# A nanobody on a carrier domain, substitution by substitution

## The surface being covered

The target is a carrier domain-containing protein from Hyphomicrobiales, and the binder is a nanobody. The patch it covers is mostly greasy: methionines, valine, leucine and alanine on helices, joined by a proline and a phenylalanine. A few polar residues (serine, threonine and glutamine) break up the patch. Such a surface should favor broad, partly hydrophobic side chains, with polar groups where they can meet a partner.

All structures here are computed, and each gain or loss reflects how favorably a structure prediction model views that variant's interface; nothing has been measured.

Target sequence: MQQAEVQQAGASTGAAVEAGVADVVRRIAAQHDVRTEIGPNDSLVDCGMTSMAMVDLMLAIEAAFDVTIPQRELTPTNFQSIASLSALVARL

Starting nanobody: QVQLQESGGGLVQPGGSLRLSCAASGTDVSDDDLGWYRQAPGKERELVASIETDGDTNYAESVEGRFTISRDNVKNTLYLQMNSLKPEDTAMYYCRDYEHWSWGQGTQVTVSS

Predicted complex (target, then binder):
Amino acid sequence: MQQAEVQQAGASTGAAVEAGVADVVRRIAAQHDVRTEIGPNDSLVDCGMTSMAMVDLMLAIEAAFDVTIPQRELTPTNFQSIASLSALVARL
Amino acid sequence: QVQLQESGGGLVQPGGSLRLSCAASGTDVSDDDLGWYRQAPGKERELVASIETDGDTNYAESVEGRFTISRDNVKNTLYLQMNSLKPEDTAMYYCRDYEHWSWGQGTQVTVSS
């Protein structure tokens, strides 16, 4: 219980990143007529995100977090879900 | 391995024209959705134009009516014809194959009087 509360303080930092990523993902999904009810581990491709939507998402993430994603990190694996994209953002 | 090489940029006066080229290797441009993006100093990279495999095109409002995206499947090359150029069009221009998950080096377009 106390271990979870300490991790919750660290998870609040990670939760803030995930909340921000989810917000961006849902905005891009809405712009591309994709459903916005998207869970953290849902496959974005399976939700209907097209290749073009993925580029828009890439650019929106860079803008929202003021980061530049290195080319080696621009992969289908990193952009699979809100969770994977959040992990990418957190380590930039 | 897909590689895209942009060219055709340069310095041009307002009202002028340029045609950008994007030579592709490692993929057939006929098989992929393609696009042109641009990034001005201090701004985010933005979509300029896209073309789908079926030939459907989309344009940013700021360039519609002035720019034309096209492709030549024999030369395996994507084009952007830019007419009536404005200083606001000054940017580094990048082509993108939507199955290719990286950006090329780009080609600079500078419109100044």
């Amino acid at each position: 219980m106390q271990q979870a509360e300490v991790q919750q303080a660290g998870a609040s930092t990670g939760a803030a990143v995930e909340a921000g990523v989810a917000d961006v993902v849902r905005r891009i999904a809405a712009q591309h007529d994709v459903r916005t009810e998207i869970g953290p581990n849902d496959s974005l491709v399976d939700c209907g995100m097209t290749s073009m939507a993925m580029v828009d998402l890439m650019l929106a993430i860079e803008a929202a977090f003021d980061v530049t994603i290195p080319q080696r990190e621009l992969t289908p694996t990193n952009f699979q879900s809100i969770a994977s994209l959040s992990a990418l953002v957190a380590r930039l | 391995q897909v590689q895209l090489q942009e060219s055709g940029g340069g310095l041009v006066q307002p009202g002028g024209s340029l045609r950008l080229s994007c030579a592709a290797s490692g993929t057939d441009v006929s098989d992929d959705d393609l696009g042109w993006y641009r990034q001005a100093p201090g701004k985010e990279r933005e979509l300029v134009a896209s073309i789908e495999t079926d030939g459907d095109t989309n344009y940013a409002e700021s360039v519609e009516g002035r720019f034309t995206i096209s492709r030549d499947n024999v030369k395996n090359t994507l084009y952007l014809q830019m007419n009536s150029l404005k200083p606001e069009d000054t940017a580094m221009y990048y082509c993108r194959d939507y199955e290719h998950w990286s950006w090329g080096q780009g080609t600079q377009v500078t419109v100044s009087s």

Residue numbers count along each chain as shown, not by an antibody scheme.

In the starting model, the binder's third CDR loop does much of the work. Its Y98 sits on the target's S51, M52 and V55, W101 covers M54, L74, T75, P76 and F79, and S102 meets Q71. S50, in the second CDR loop, touches M52. The binder's framework adds Y37 on V55 and L59, E44 on A63, R45 on L59, and L47 on M52. W103 lies on V55 and M58, and its backbone hydrogen-bonds to Q71.

Each design below is compared with the working design, the best so far.

## Y98M + W101F

This pair of substitutions is a predicted loss, so the starting nanobody remains the working design. Y98 and W101 are the two broad aromatics of the third loop, and both shrink or lose their ring here. The model finds no dependable placement for the variant, so its new contacts can't be read. A likely reason is that the smaller side chains cover less of the greasy patch.

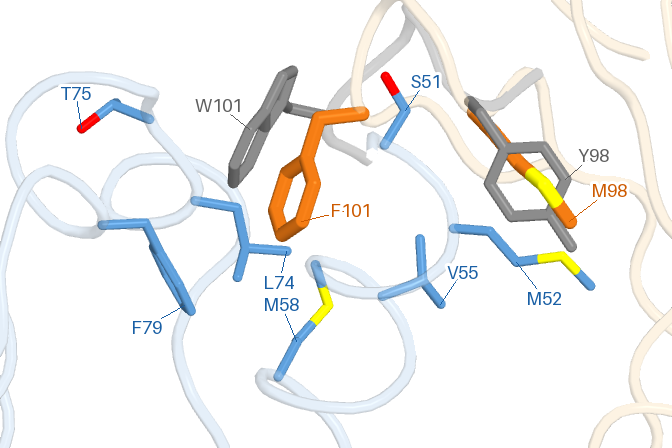
Y98M and W101F (orange) over the original side chains (gray), laid onto the earlier pose, with target residues including M52, V55, L74 and F79 in blue. Each close-up shows one of several predicted models, with close polar atoms joined by dashes; the text follows the consensus of the predictions, so the two can differ.

## W101N + S102P

Replacing W101 with asparagine and S102 with proline brings a predicted loss, and the working design is unchanged. W101 had covered M54, L74, T75, P76 and F79 of the target, while S102 met Q71. Asparagine is small and polar, which probably suits that largely hydrophobic site poorly. No trustworthy pose emerges, and the share owed to proline is unknown.

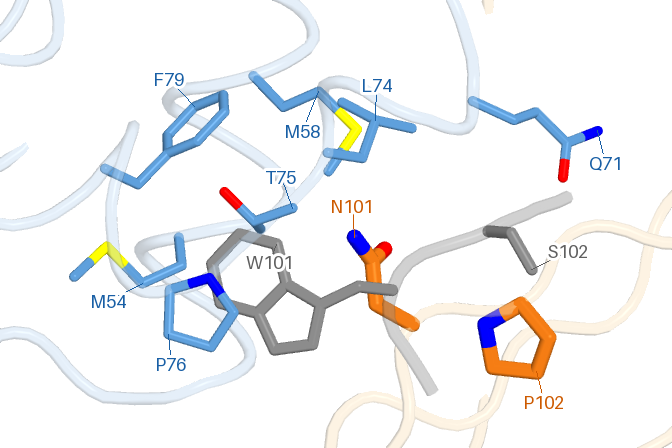
W101N and S102P laid onto the earlier pose, near the target's M54, Q71, L74, P76 and F79.

## S50K + Y98R + S102V

The model predicts a loss for this triple substitution, which is not carried forward. S50 had touched M52, Y98 had covered S51, M52 and V55, and S102 had met Q71. Two positive charges now face a mostly uncharged, greasy area, a plausible source of trouble. The variant's placement is uncertain, and the three changes can't be told apart.

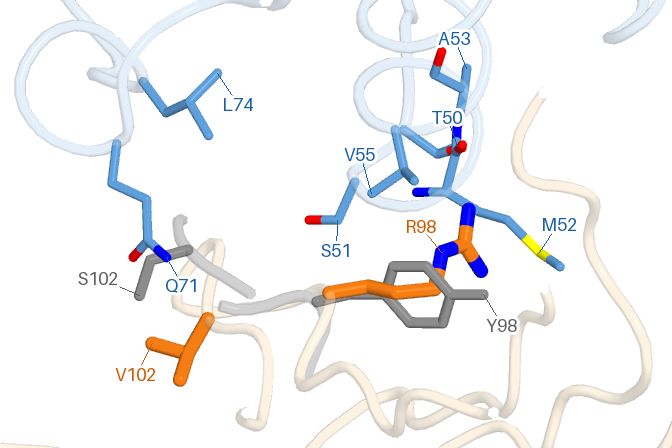
Y98R and S102V laid onto the earlier pose, with the target's S51, M52, V55 and Q71 among the residues drawn.

## R96Y + Y98V + W101V

Here too the result is a predicted loss, and the working design stays. R96 had only grazed the target's V55 and M58, whereas Y98 and W101 were central to the interface. Valine is much smaller than either aromatic, so lost coverage is the natural suspicion. Whatever Y96 contributes is hidden by its companions, and the model commits to no clear pose.

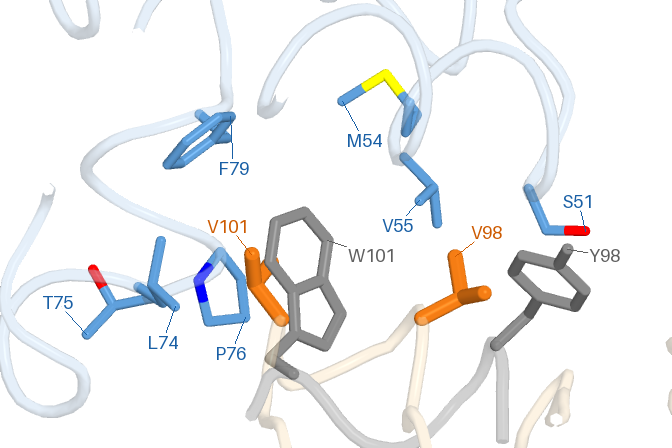
Y98V and W101V near the target's M52-side residues S51 and V55 and the L74, T75, P76 and F79 stretch.

## Y98M + S102T

This design, which leaves W101 intact, is still a predicted loss and is set aside. Y98 had lain on S51, M52 and V55; methionine is also hydrophobic, but it has no aromatic ring or hydroxyl. S102T is a modest change beside Q71. The loss may therefore lie mostly with Y98M, though the pair is never separated and the modelled position is unreliable.

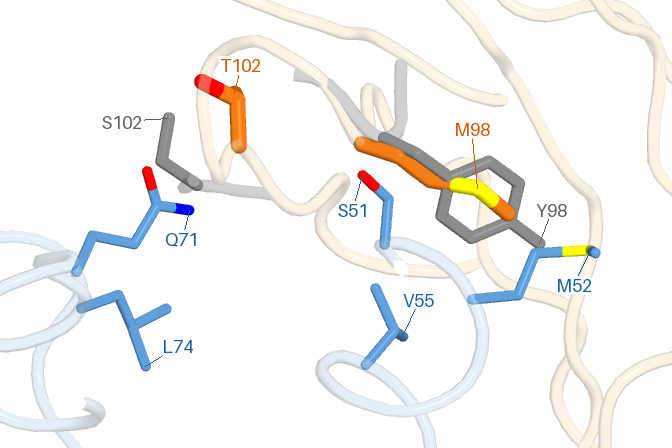
Y98M and S102T, with the target's S51, M52, V55 and Q71 among the residues drawn.

## S50L + W101L

With leucine at both positions, the design shows a predicted loss, leaving the working design in place. S50 had touched M52, and W101 had spread over M54, L74, T75, P76 and F79. Leucine keeps the greasy character at 101 but not the size, which hints that hydrophobicity alone is not enough there. The pose is again too uncertain to show what replaces the old contacts.

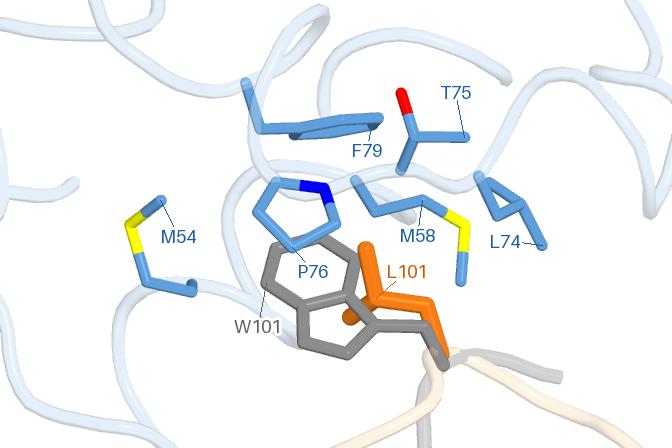
W101L beside the target's M54, M58, L74, T75, P76 and F79.

## V29I + S50R

This pair is a predicted gain and becomes the working design. Residue 29 has no steady contact with the target before or after. At 50, the small serine touched M52; arginine keeps that contact and adds a salt bridge to the target's D56. Attraction between opposite charges is a reasonable explanation, but V29I came along and its share is unknown.

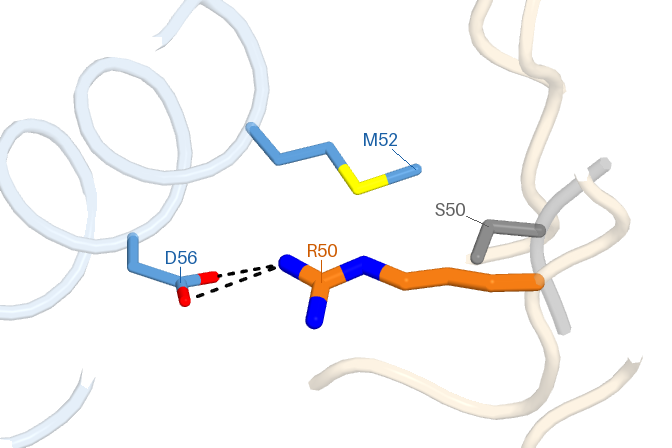
S50R with the target's M52 and D56.

## T57I + S102Y

Another predicted gain follows, and both substitutions are carried forward. The contacts say little about why. Residue 57 does not steadily meet the target with either side chain, and S102 and Y102 alike only brush Q71. The larger tyrosine could offer more surface near Q71, but the model does not show a firmer contact here, so the cause stays open.

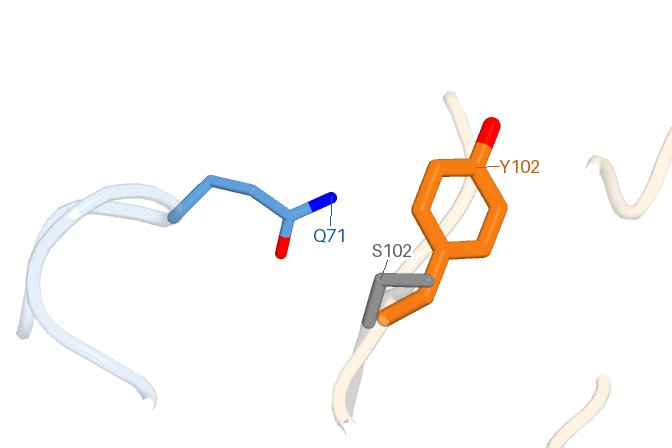
S102Y beside the target's Q71.

## T53I + R96Y + E99D

A large predicted gain makes this the new working design. R96 already lay against the target's V55, and Y96 does the same, now without a charge; an uncharged aromatic probably suits that greasy neighbor better. Residue 53 has no steady target contact, and the slight touch of E99 on S51 disappears with D99.

Elsewhere, R50 trades its salt bridge with the target's D56 for a hydrogen bond to S51, while the binder's D33 and E52 leave M52. No single substitution can claim the gain.

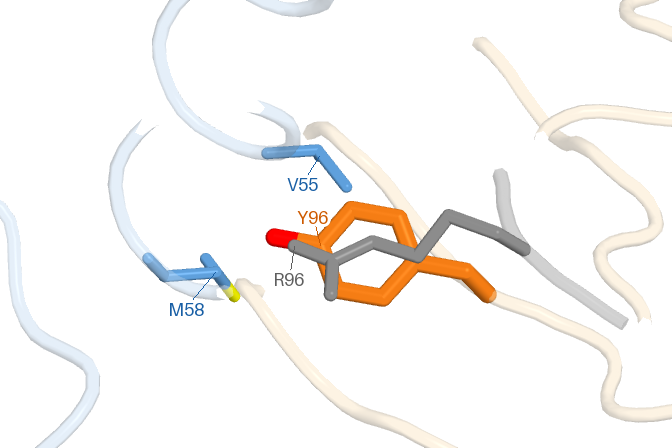
R96Y with the target's V55 and M58.

## Y98L + W101F

Against the improved working design, this pair is a large predicted loss and goes no further. L98 keeps the contacts of Y98 with S51, M52 and V55. The clearer change is at 101: W101 covered M54, M58, L74, T75, P76 and F79, but F101 keeps only L74 and F79, though its backbone gains a hydrogen bond to Q71. The smaller ring probably covers too little.

R50 also loses its hydrogen bond to S51, while D33 gains one and Y96 reaches M58.

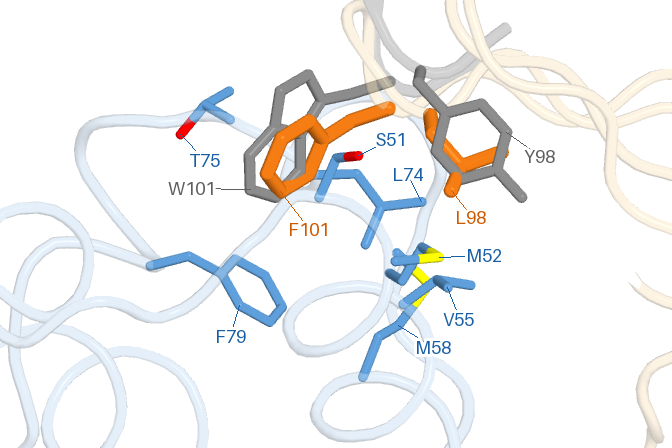
Y98L and W101F, with the target's S51, M52, V55, L74 and F79 among the residues drawn.

## Y98I + W101P

Isoleucine at 98 and proline at 101 give a large predicted loss, and the working design holds. Neither replacement is aromatic, and both are smaller than the residues that covered S51, M52 and V55 on one side and the M54 to F79 area on the other. Lost coverage is the likely problem, but the model offers no secure placement to confirm it.

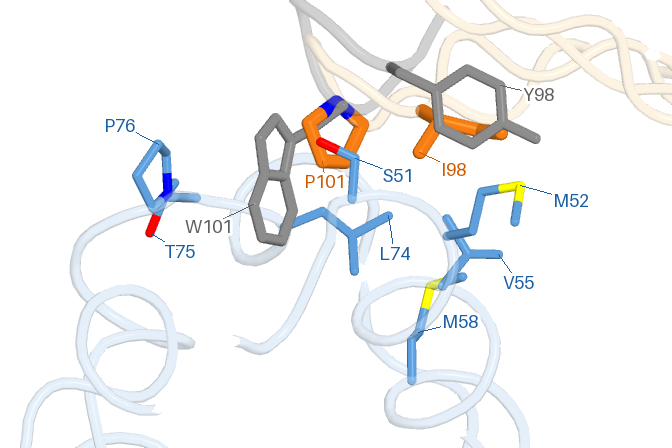
Y98I and W101P, with the target's S51, M52, V55, L74 and P76 among the residues drawn.

## R50S + I53S + Y102S

This triple substitution is predicted to perform about as well as the working design, which is kept. R50 had a hydrogen bond to S51 and a contact with M52; S50 only grazes M52. Y102 rested against Q71, and S102 just brushes it. E44 also leaves A63, while residue 53 still has no steady contact. These lost contacts seem to matter little to the prediction, or to be offset by something the contacts don't show.

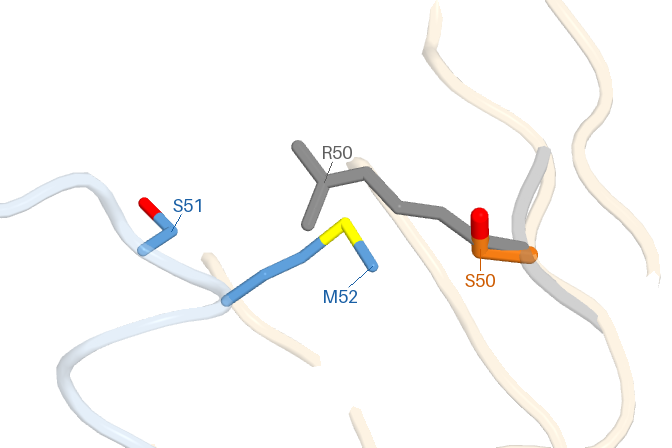
R50S with the target's S51 and M52.

## Y96A + Y98H + Y102H

Changing all three tyrosines produces a large predicted loss, so none of the changes is kept. A96 no longer reaches V55, and H102 no longer holds Q71, although H98 still meets S51, M52 and V55. The whole pose shifts: W103 loses its backbone hydrogen bond to Q71, W101 leaves M58, and R50 lets go of S51.

R45 gains a salt bridge to the target's E62 and a hydrogen bond to the backbone of I69, and D33 returns to M52. Less aromatic surface may explain the loss, but the blame can't be divided.

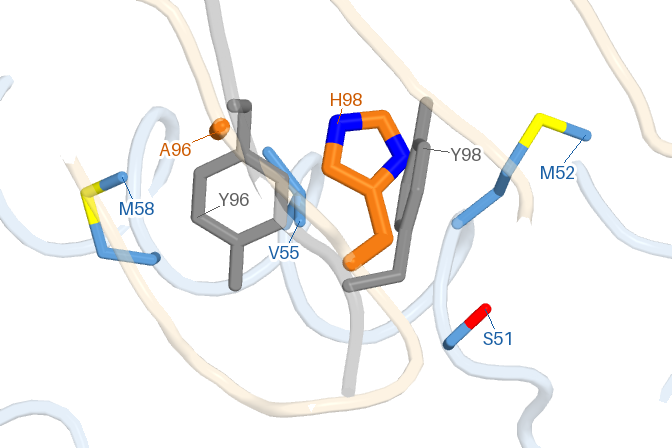
Y96A and Y98H with the target's S51, M52, V55 and M58.

## R50S + Y96R

This design suffers a large predicted loss and is dropped. S50 gives up the hydrogen bond to S51 and only skims M52, yet the same change cost nothing noticeable in the R50S + I53S + Y102S design. Suspicion therefore falls on Y96R. Tyrosine rested on V55, while arginine touches V55 and M58 only lightly, and a charge is probably a poor match for those greasy residues.

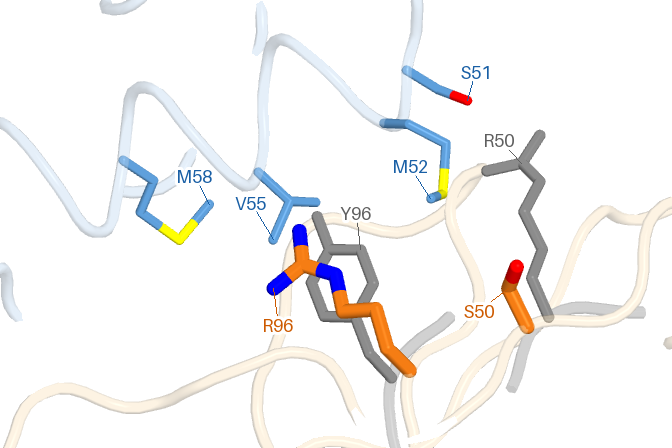
R50S and Y96R with the target's S51, M52, V55 and M58.

## Y98D + Y102E

Two acidic substitutions lead to a large predicted loss, and the working design remains. D98 makes a hydrogen bond to S51 but abandons M52 and V55, where a small charged side chain is likely unwelcome. E102 stays against Q71 and adds a hydrogen bond to it, and W103 gains contact with L59. Those additions do not make up for the loss, though the two changes are not separated.

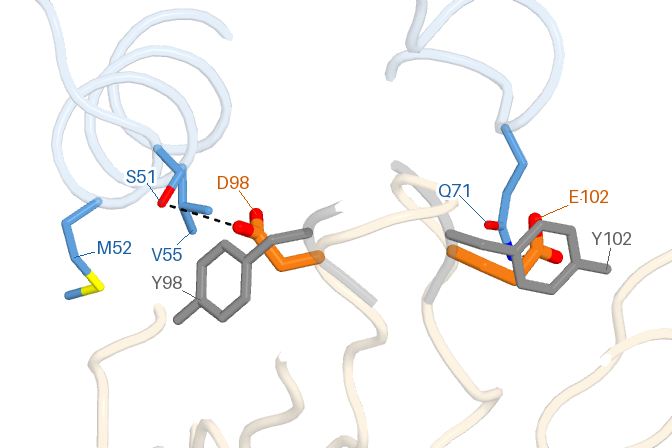
Y98D and Y102E with the target's S51, M52, V55 and Q71.

## R50I + Y96W

The prediction here is a loss, so the working design does not change. I50 keeps M52 but loses the hydrogen bond to S51. W96 actually touches more of the target than Y96 did, adding M58 and L74 to V55. The contacts therefore don't explain the result, and it is unclear which substitution is responsible.

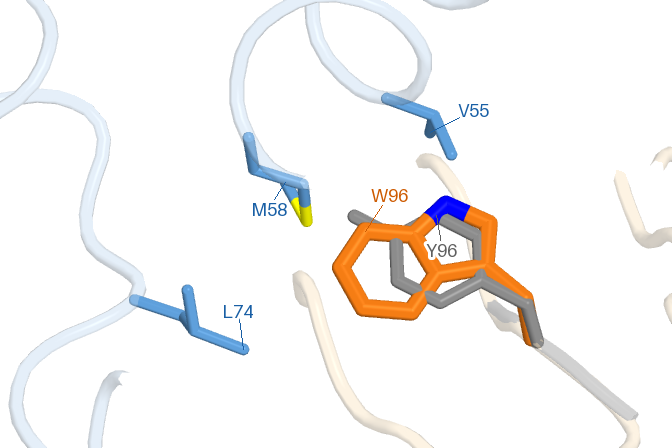
Y96W with the target's V55, M58 and L74.

## R50S + Y102S

Returning both positions to serine leaves the prediction essentially level, and the working design is retained. S50 only grazes M52 and no longer bonds to S51, while S102 barely reaches Q71. Since I53 is intact this time, the pair itself appears to be tolerated. Neither side chain seems essential by this measure, although a small cost at one could be hidden by the other.

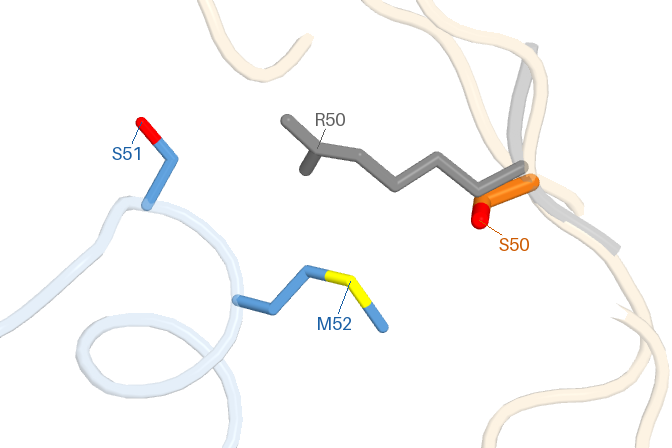
R50S with the target's S51 and M52.

## Y96W + Y98L + Y102I

This triple substitution is a large predicted loss and is not adopted. W96 stays on V55, L98 keeps S51 and V55 but loses M52, and I102 no longer holds Q71. The pose shifts as well: Y37 leaves V55, W101 leaves M58, and R50 loses S51. New hydrogen bonds from D33 to S51 and Q39 to T68, plus R45 on M58, do not compensate.

Losing two tyrosine side chains from the loop may be part of the cause, but the changes can't be separated.

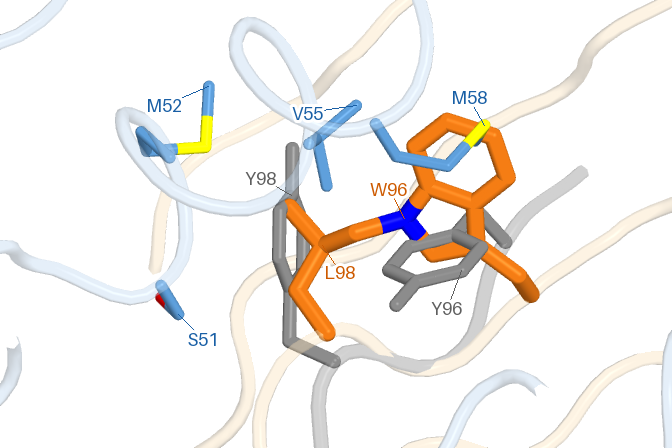
Y96W and Y98L with the target's S51, M52, V55 and M58.

## The best design

The best prediction belongs to the design that introduced T53I + R96Y + E99D, on top of V29I, S50R, T57I and S102Y. It shows a large predicted gain over the starting nanobody, with a confident modelled interface.

Final sequence: QVQLQESGGGLVQPGGSLRLSCAASGTDISDDDLGWYRQAPGKERELVARIEIDGDINYAESVEGRFTISRDNVKNTLYLQMNSLKPEDTAMYYCYDYDHWYWGQGTQVTVSS

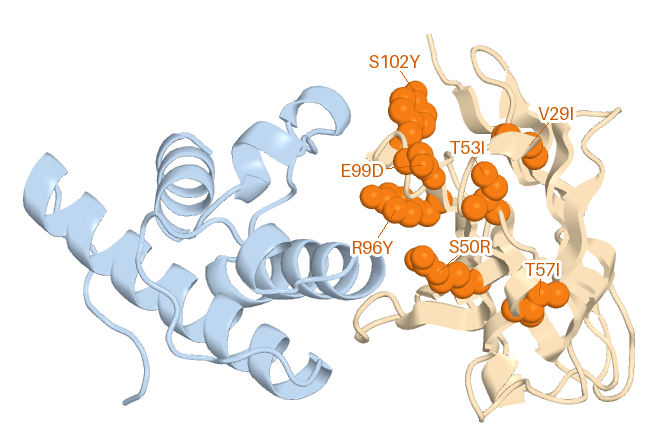
The whole final complex, with the target in pale blue, the binder in pale orange, and the side chains that differ from the start as orange spheres.

## What this target wants from a binder

The predictions favor a broad aromatic anchor at W101, over the target's M54, M58, L74, T75, P76 and F79. Phenylalanine, leucine, valine, proline and asparagine all appear only in losing designs. Each came with another change, but together they suggest that both size and greasy character matter.

Tyrosine is likewise the favored choice at 98, against S51, M52 and V55. Aliphatic, charged and histidine replacements all sit in losing designs, even where contacts survive, so contact alone is a poor guide there.

At 96, an uncharged tyrosine beside V55 looks best. Arginine is the clearest thing to avoid, because its partner substitution, R50S, was tolerated elsewhere. Alanine and tryptophan also accompany losses, so neither too little bulk nor simply more of it is a safe bet.

Positions 50 and 102 are more forgiving. Arginine and tyrosine are present in the best design, yet serine at both is predicted to do about as well. The polar contacts to S51 and Q71 therefore look helpful at most, not decisive. Other residues at these positions appear in losing designs, but always with companions that could be to blame.

The framework contributes W103 on V55 and M58, with its backbone bonded to Q71, along with Y37, R45 and E44. None of these was varied, so keeping them is the cautious choice. Overall, the predictions favor protecting the aromatic cover over the greasy patch first, and treating polar contacts at its edge as secondary.